# Redesigning a minibinder against a TPR repeat protein

The target was the tetratricopeptide TPR_2 repeat protein from Nostocales.

Target sequence: MKGLKLVAAILVFGTLTFTPKAEAKSLFNTQQVIAQVPDSQTENPKDTETYFKRGFKRIESKDYRGAIEDFNQILKIEPNNAYAYVGRGLGNFCLDEYQAAKTDFDKAIEITPDIPYAYYFRGLTNFALKDKPAAIADLQKSFTLFKQEGNQEFAQKATDALQKIQES

Starting binder: RRRRRRRGRRRIRRLREEMEEEFAAVDSEEDLRRVVRRLRRLLRRFAADIDDDEDDIILVAFLFLFVAYYAERKTRRLRRRR

Predicted starting complex, target first:
Amino acid sequence: MKGLKLVAAILVFGTLTFTPKAEAKSLFNTQQVIAQVPDSQTENPKDTETYFKRGFKRIESKDYRGAIEDFNQILKIEPNNAYAYVGRGLGNFCLDEYQAAKTDFDKAIEITPDIPYAYYFRGLTNFALKDKPAAIADLQKSFTLFKQEGNQEFAQKATDALQKIQES
Amino acid sequence: RRRRRRRGRRRIRRLREEMEEEFAAVDSEEDLRRVVRRLRRLLRRFAADIDDDEDDIILVAFLFLFVAYYAERKTRRLRRRR
């Protein structure tokens, strides 16, 4: 996959070469989060919520490409909105665009590492990409997070998925 | 089974609409906690009733994300008023 070399180098550089603490802190400089972006005060927050609502309605009606467009609009306004990355990842997952879905779930987890649905669907995505060890690890993490939230129903779905993957 | 799937989707749509109305009416952090607790309880009850239909699992997962998204945004707005 020669075209992925640049993307992989960026991810590997960020995880391998570094003092992750210093680099992560630089990336999460509070000035950038608060002072530069937004000014969500100067953007209309209603526009972001409107796109989120329509994105969901489009998933509900199986307009997955339209949903991705709506989540893209949120990300133009709020580039660190983890929920928009999960939403776009779900749209890509429903289109069987598993690499794009994985990239979106990776970003959501980087921003907010305790969204259980991001691990659950990244686990299913990694299994579709034939990465069984990554799928198992993600589904185990999702199980732990679902239990911590008291969501026994989705904890059971994670268990069911783990059993099916381990029997394959 | 087609009938059950259609009825399930109507329930999902109504849950989404109810969630939007309840979050719009939140005026305090106490209201927000009560609404989030109620909506999560309704979603867990609905999740217990869905079959292993992957479309419904995706939609219910998205409704939980919707609750989390709106709760975070309302928390930020309520804290800015302080």

All structures and outcomes here came from computational predictions, not measurements.

## Glu54 to Met, Phe66 to Tyr

These substitutions in the binder's third helix were predicted to strengthen binding. Glu54 had lacked a steady partner, whereas Met54 lay against the target's Phe93 and Leu124, a nonpolar patch that probably suited methionine better. Tyr66 kept phenylalanine's contacts with target Phe52 and Lys53. This variant became the working design.

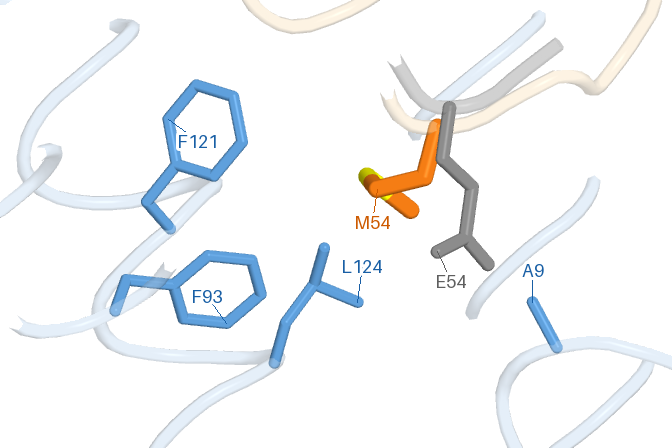
Binder Glu54 to Met near target Phe93, Phe121 and Leu124, with the old side chain gray, the new one orange and target residues blue. Throughout, dashed lines are the polar contacts of just the one model drawn; the text counts only contacts that most of the models share.

## Phe64 to Thr, Arg73 to Tyr

Predicted affinity decreased with this helix 3 pair, which was dropped. Thr64 still touched target Tyr117 but, lacking a ring, no longer reached Phe154. Binder Tyr73 replaced salt bridges to target Glu49 and Glu78 with hydrogen bonds to Asp47 and Glu49, and the binder shifted. Either loss could have mattered.

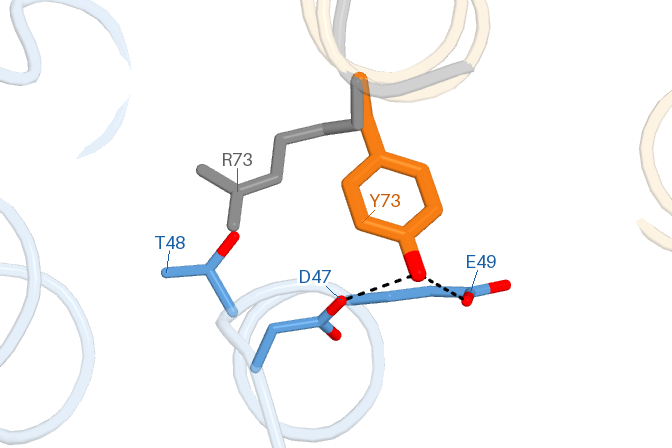
Binder Arg73 to Tyr near target Asp47, Thr48 and Glu49, with the old binder overlaid on the new pose.

## Arg16 to His, Ala47 to Ile

Predicted binding stayed about the same, and neither substitution was kept. In helix 1, His16 still rested on target Phe56 and Lys57 but lost the salt bridge to Glu60, which binder Arg13 picked up, perhaps compensating. In helix 2, the larger Ile47 added target Lys157 to its contacts with Glu153 and Phe154.

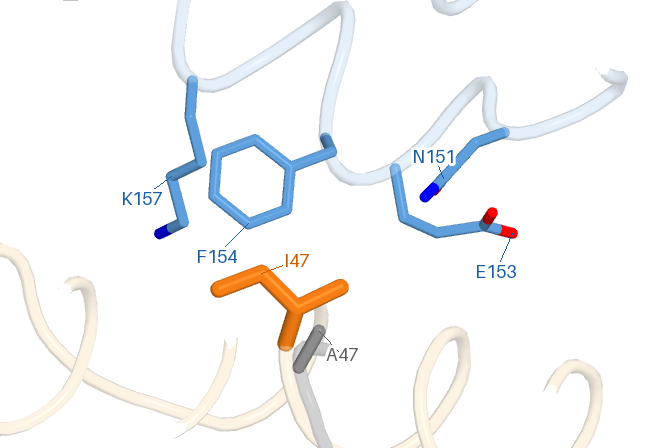
Binder Ala47 to Ile beside target Glu153, Phe154 and Lys157.

## Arg44 to Lys, Ala61 to Leu, Phe64 to Tyr

This variant was predicted to bind worse and was set aside. In helix 2, Lys44 lost arginine's hydrogen bond to the target's Gly150 backbone. Binder Leu61 additionally reached target Tyr120 and Phe146, and binder Tyr64 hydrogen-bonded to target Asn151. Yet the pose moved and binder Met54 left target Phe93, suggesting that the extra bulk fitted poorly.

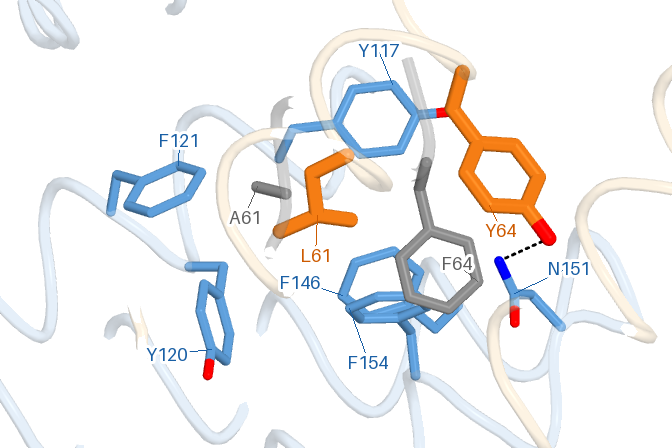
Binder Ala61 to Leu and Phe64 to Tyr among target Tyr117, Tyr120, Phe146, Asn151 and Phe154.

## Phe62 to Arg, Phe64 to Leu

Predicted binding was far weaker, so the working design stood. Binder Phe62 had occupied a pocket formed by target Phe56, Ile59, Phe71, Gly87 and Leu90, while binder Phe64 lay on target Tyr117 and Phe154. Burying a charge in that greasy pocket was a plausible problem, but the variant could not be placed reliably enough to examine new contacts.

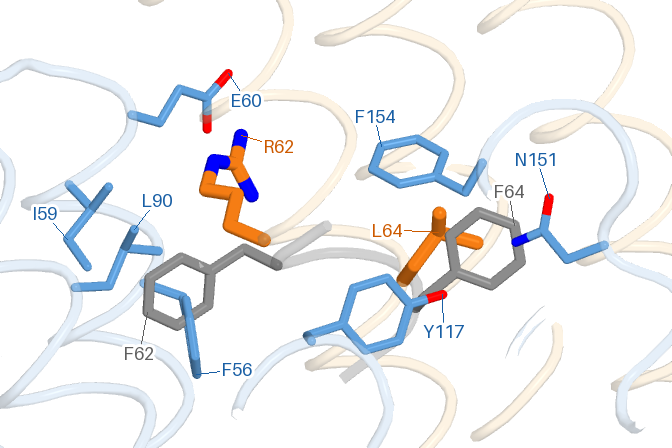
Binder Phe62 to Arg and Phe64 to Leu with target Phe56, Ile59, Leu90, Tyr117 and Phe154.

## Arg40 to Ala, Asp52 to Glu, Tyr69 to Ala

Predicted affinity fell sharply, and all three were discarded. In helix 3, Ala69 kept only target Tyr83, losing tyrosine's hydrogen bonds and its packing against Glu49 and Phe52. In helix 2, Ala40 gave up a salt bridge to target Glu149. The binder moved, and a new bridge from its loop residue Glu52 to target Lys164 apparently could not compensate.

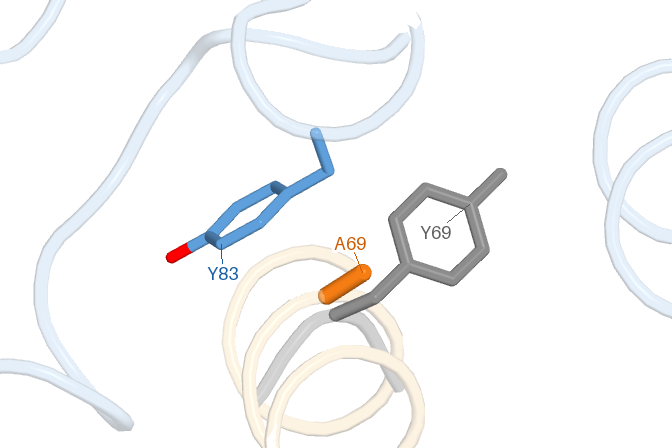
Binder Tyr69 to Ala beside target Tyr83, with the old binder overlaid on the new pose.

## Tyr69 to Phe, Tyr70 to Leu, Arg73 to Lys

With these helix 3 substitutions, the design was predicted to bind better. Phe69 lost tyrosine's hydrogen bonds but nestled among target Thr48, Glu49, Phe52, Asn81 and Tyr83, suggesting that the ring mattered more than the hydroxyl. Leu70 still touched target Glu49. Lys73 lost the salt bridge to that residue but kept its links to target Thr48 and Glu78. All three entered the working design.

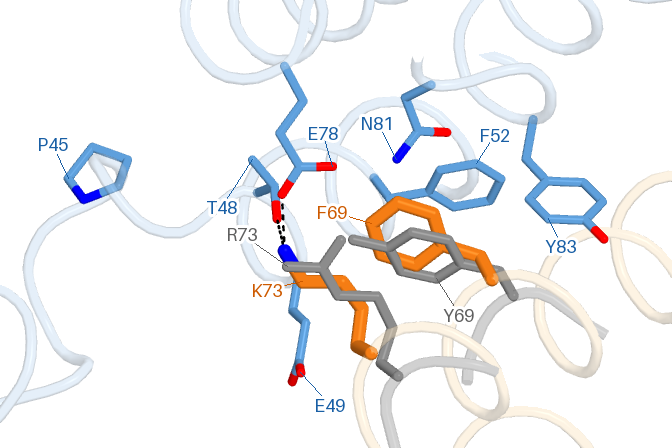
Binder Tyr69 to Phe and Arg73 to Lys among target Thr48, Glu49, Phe52, Glu78, Asn81 and Tyr83.

## Ile57 to Val, Phe62 to Ile, Leu65 to Phe

This helix 3 combination was predicted to weaken binding greatly and was rejected. Val57 retained target Phe154 and Lys157, Ile62 lost target Phe71 and Gly87, and Phe65 added target Tyr83. The pose shifted, separating binder Met54 from target Phe93. Crowding at position 65, or isoleucine's branching close to the backbone at 62, may have disturbed the fit.

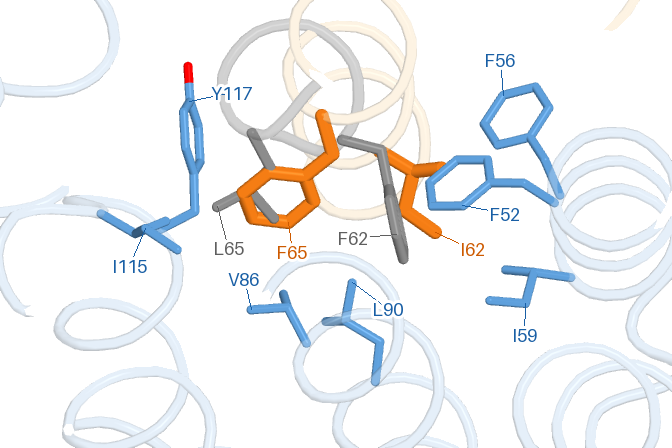
Binder Leu65 to Phe and Phe62 to Ile near target Phe56, Ile59, Val86, Leu90 and Tyr117.

## Glu20 to Asp, Phe64 to Asp, Phe69 to Tyr

Together these were predicted to be harmful, and none was retained. In helix 1, Asp20 preserved the salt bridge to target Lys53 but no longer packed against it. Asp64 hydrogen-bonded to target Tyr117 but brought its negative charge near Glu149, a likely source of repulsion. Binder Tyr69 recovered its hydrogen bonds while losing target Asn81.

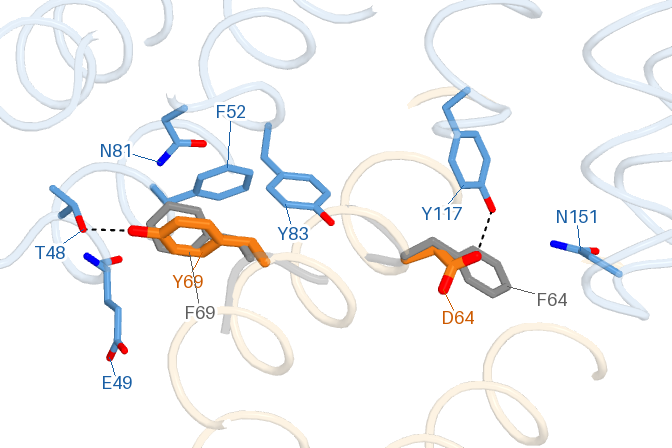
Binder Phe69 to Tyr and Phe64 to Asp with target Thr48, Glu49, Asn81 and Tyr117.

## Arg44 to Gln, Leu63 to Tyr

Predicted binding was weaker, leaving the working design unchanged. Gln44 kept arginine's contacts with target Gly150 and Asn151, without its charge. In helix 3, Tyr63 stayed on target Phe56 and added a hydrogen bond to Glu60. However, the binder shifted, and its Ile12 and Leu59 lost target Phe56 and Ile59, respectively, possibly outweighing that bond.

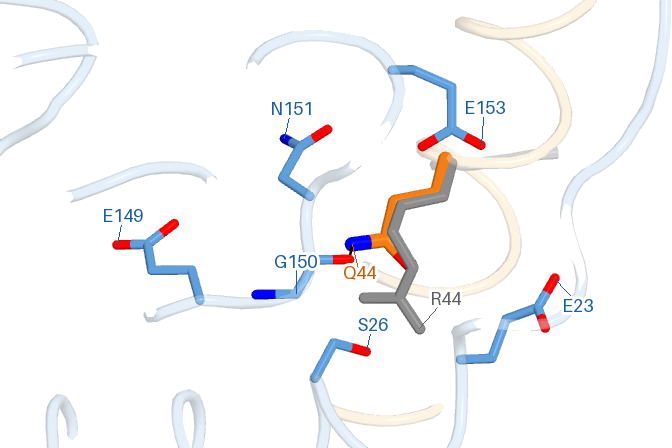
Binder Arg44 to Gln near target Gly150, Asn151 and Glu153, with the old binder overlaid on the new pose.

## Arg5 to Tyr, Glu20 to Leu

This helix 1 pair made little difference to predicted affinity and was not adopted. Tyr5 removed a positive charge near target Lys62 but only grazed it. Leu20 stayed against target Lys53 without the salt bridge. The lost repulsion and lost attraction may have roughly cancelled.

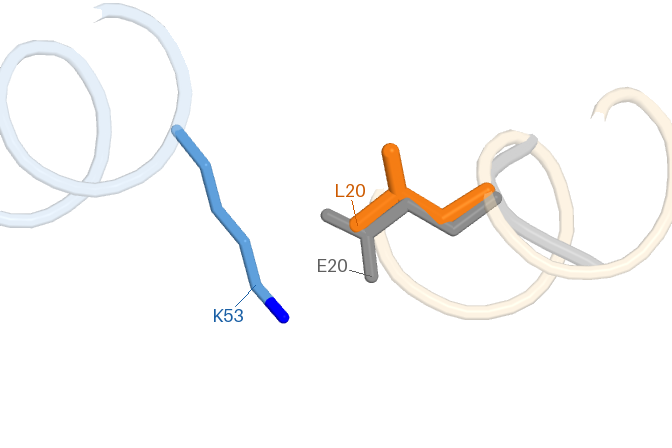
Binder Glu20 to Leu beside target Lys53, with the old binder overlaid on the new pose.

## Glu20 to Arg, Ala48 to Gly, Phe64 to Trp

The variant was predicted to bind worse and went no further. Arg20 switched its salt bridge from target Lys53 to Glu49. Gly48, like alanine, only brushed target Glu153, though glycine may have loosened helix 2. Trp64 spread beyond target Tyr117 to Ile115, Pro116 and Glu149, but the pose changed and binder Met54 lost target Leu124.

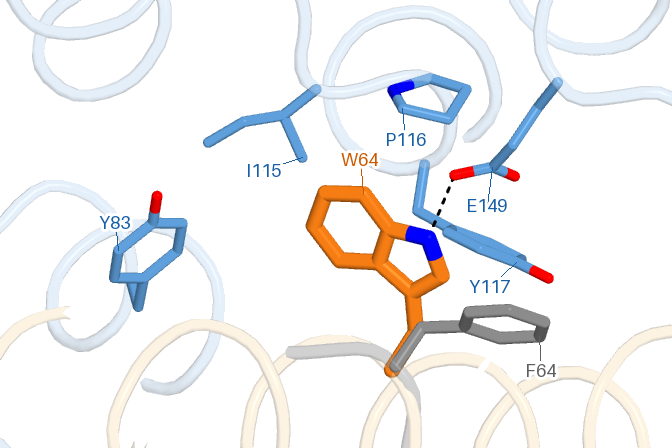
Binder Phe64 to Trp near target Ile115, Pro116, Tyr117 and Glu149, with the old binder overlaid on the new pose.

## Arg9 to Leu, Asp51 to Gly, Phe62 to Leu

Predicted affinity increased, making this the working design. In helix 1, Leu9 settled against target Glu60, which arginine had hardly reached. Gly51 formed a backbone hydrogen bond to target Lys157, perhaps helped by a more flexible loop. Leu62 touched target Phe56, Ile59 and Leu90 but lost Phe71 and Gly87. Isoleucine had made the same contacts, so these alone did not explain why the two variants differed.

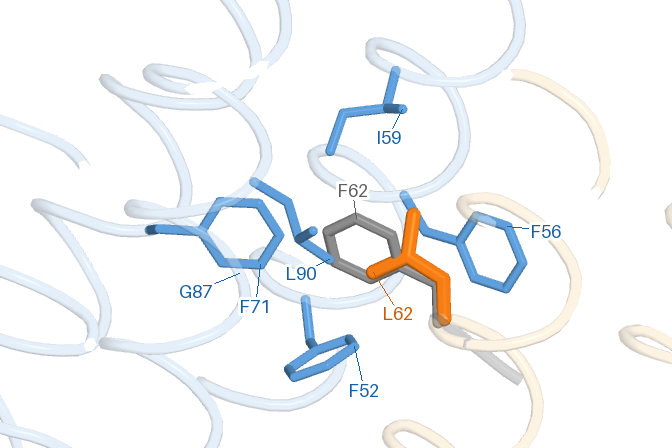
Binder Phe62 to Leu among target Phe56, Ile59, Phe71, Gly87 and Leu90.

## Thr75 to Ser, Arg81 to Ala

These substitutions were predicted to be harmless but brought no gain and were not kept. Both sat toward the end of the binder's third helix, with no consistent target contact before or after.

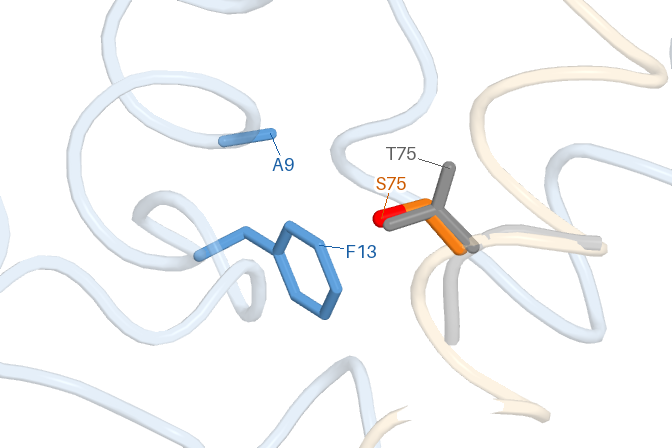
Binder Thr75 to Ser with target Ala9 and Phe13.

## Arg2 to Glu, Ile50 to Val, Lys74 to Gln

Predicted binding was essentially unchanged, and the working design stayed. Binder positions 2 and 74, in helices 1 and 3, had no steady partner in either form. In the loop, Val50 exchanged packing against target Lys157 for a backbone hydrogen bond to it, and the pose shifted.

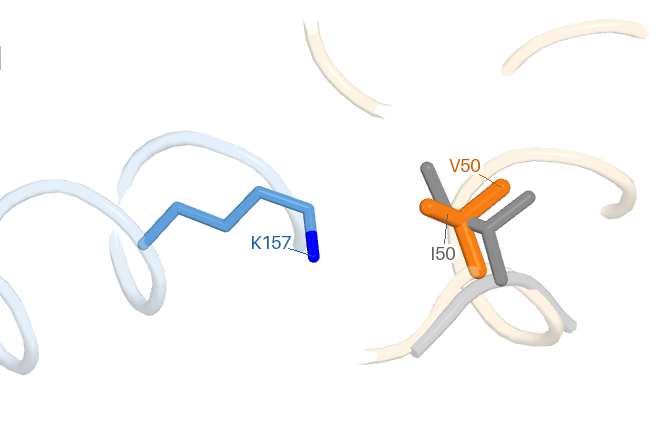
Binder Ile50 to Val beside target Lys157.

## The final design and what the target wants

The best design was the variant that introduced Leu9, Gly51 and Leu62, while inheriting Met54, Tyr66, Phe69, Leu70 and Lys73. It was predicted to bind far better than the start, with a confidently modelled interface.

Final binder: RRRRRRRGLRRIRRLREEMEEEFAAVDSEEDLRRVVRRLRRLLRRFAADIGDDMDDIILVALLFLYVAFLAEKKTRRLRRRR

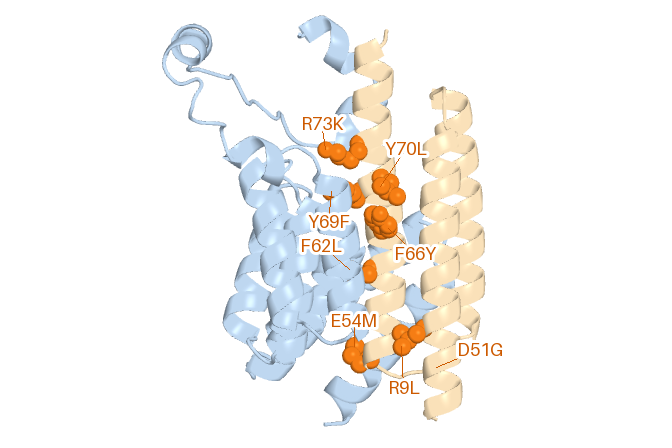
The final complex, with the target pale blue, the binder pale orange and side chains that differ from the start as orange spheres.

The predictions favored a largely nonpolar face on binder helix 3. Its Met54 and Ile58 covered the area around target Phe93, its Leu59, Leu62 and Leu63 gathered around target Phe56, and its Ala61 and Phe64 met target Tyr117. Rings at binder positions 66 and 69 lay against target Phe52, with phenylalanine favored at 69. Around this core, binder Arg13 and Arg16 paired with target Glu60, binder Arg40 with target Glu149, and binder Lys73 with target Glu78.

The predictions disfavored variants that put charge at binder positions 62 or 64, removed the ring at 69, enlarged 61, 63 or 65, or replaced Arg44. Every variant replacing Phe64 was also predicted to bind worse. Because substitutions always came in groups, these preferences remained inferences, but together they pointed to a snug hydrophobic core bordered by complementary charges.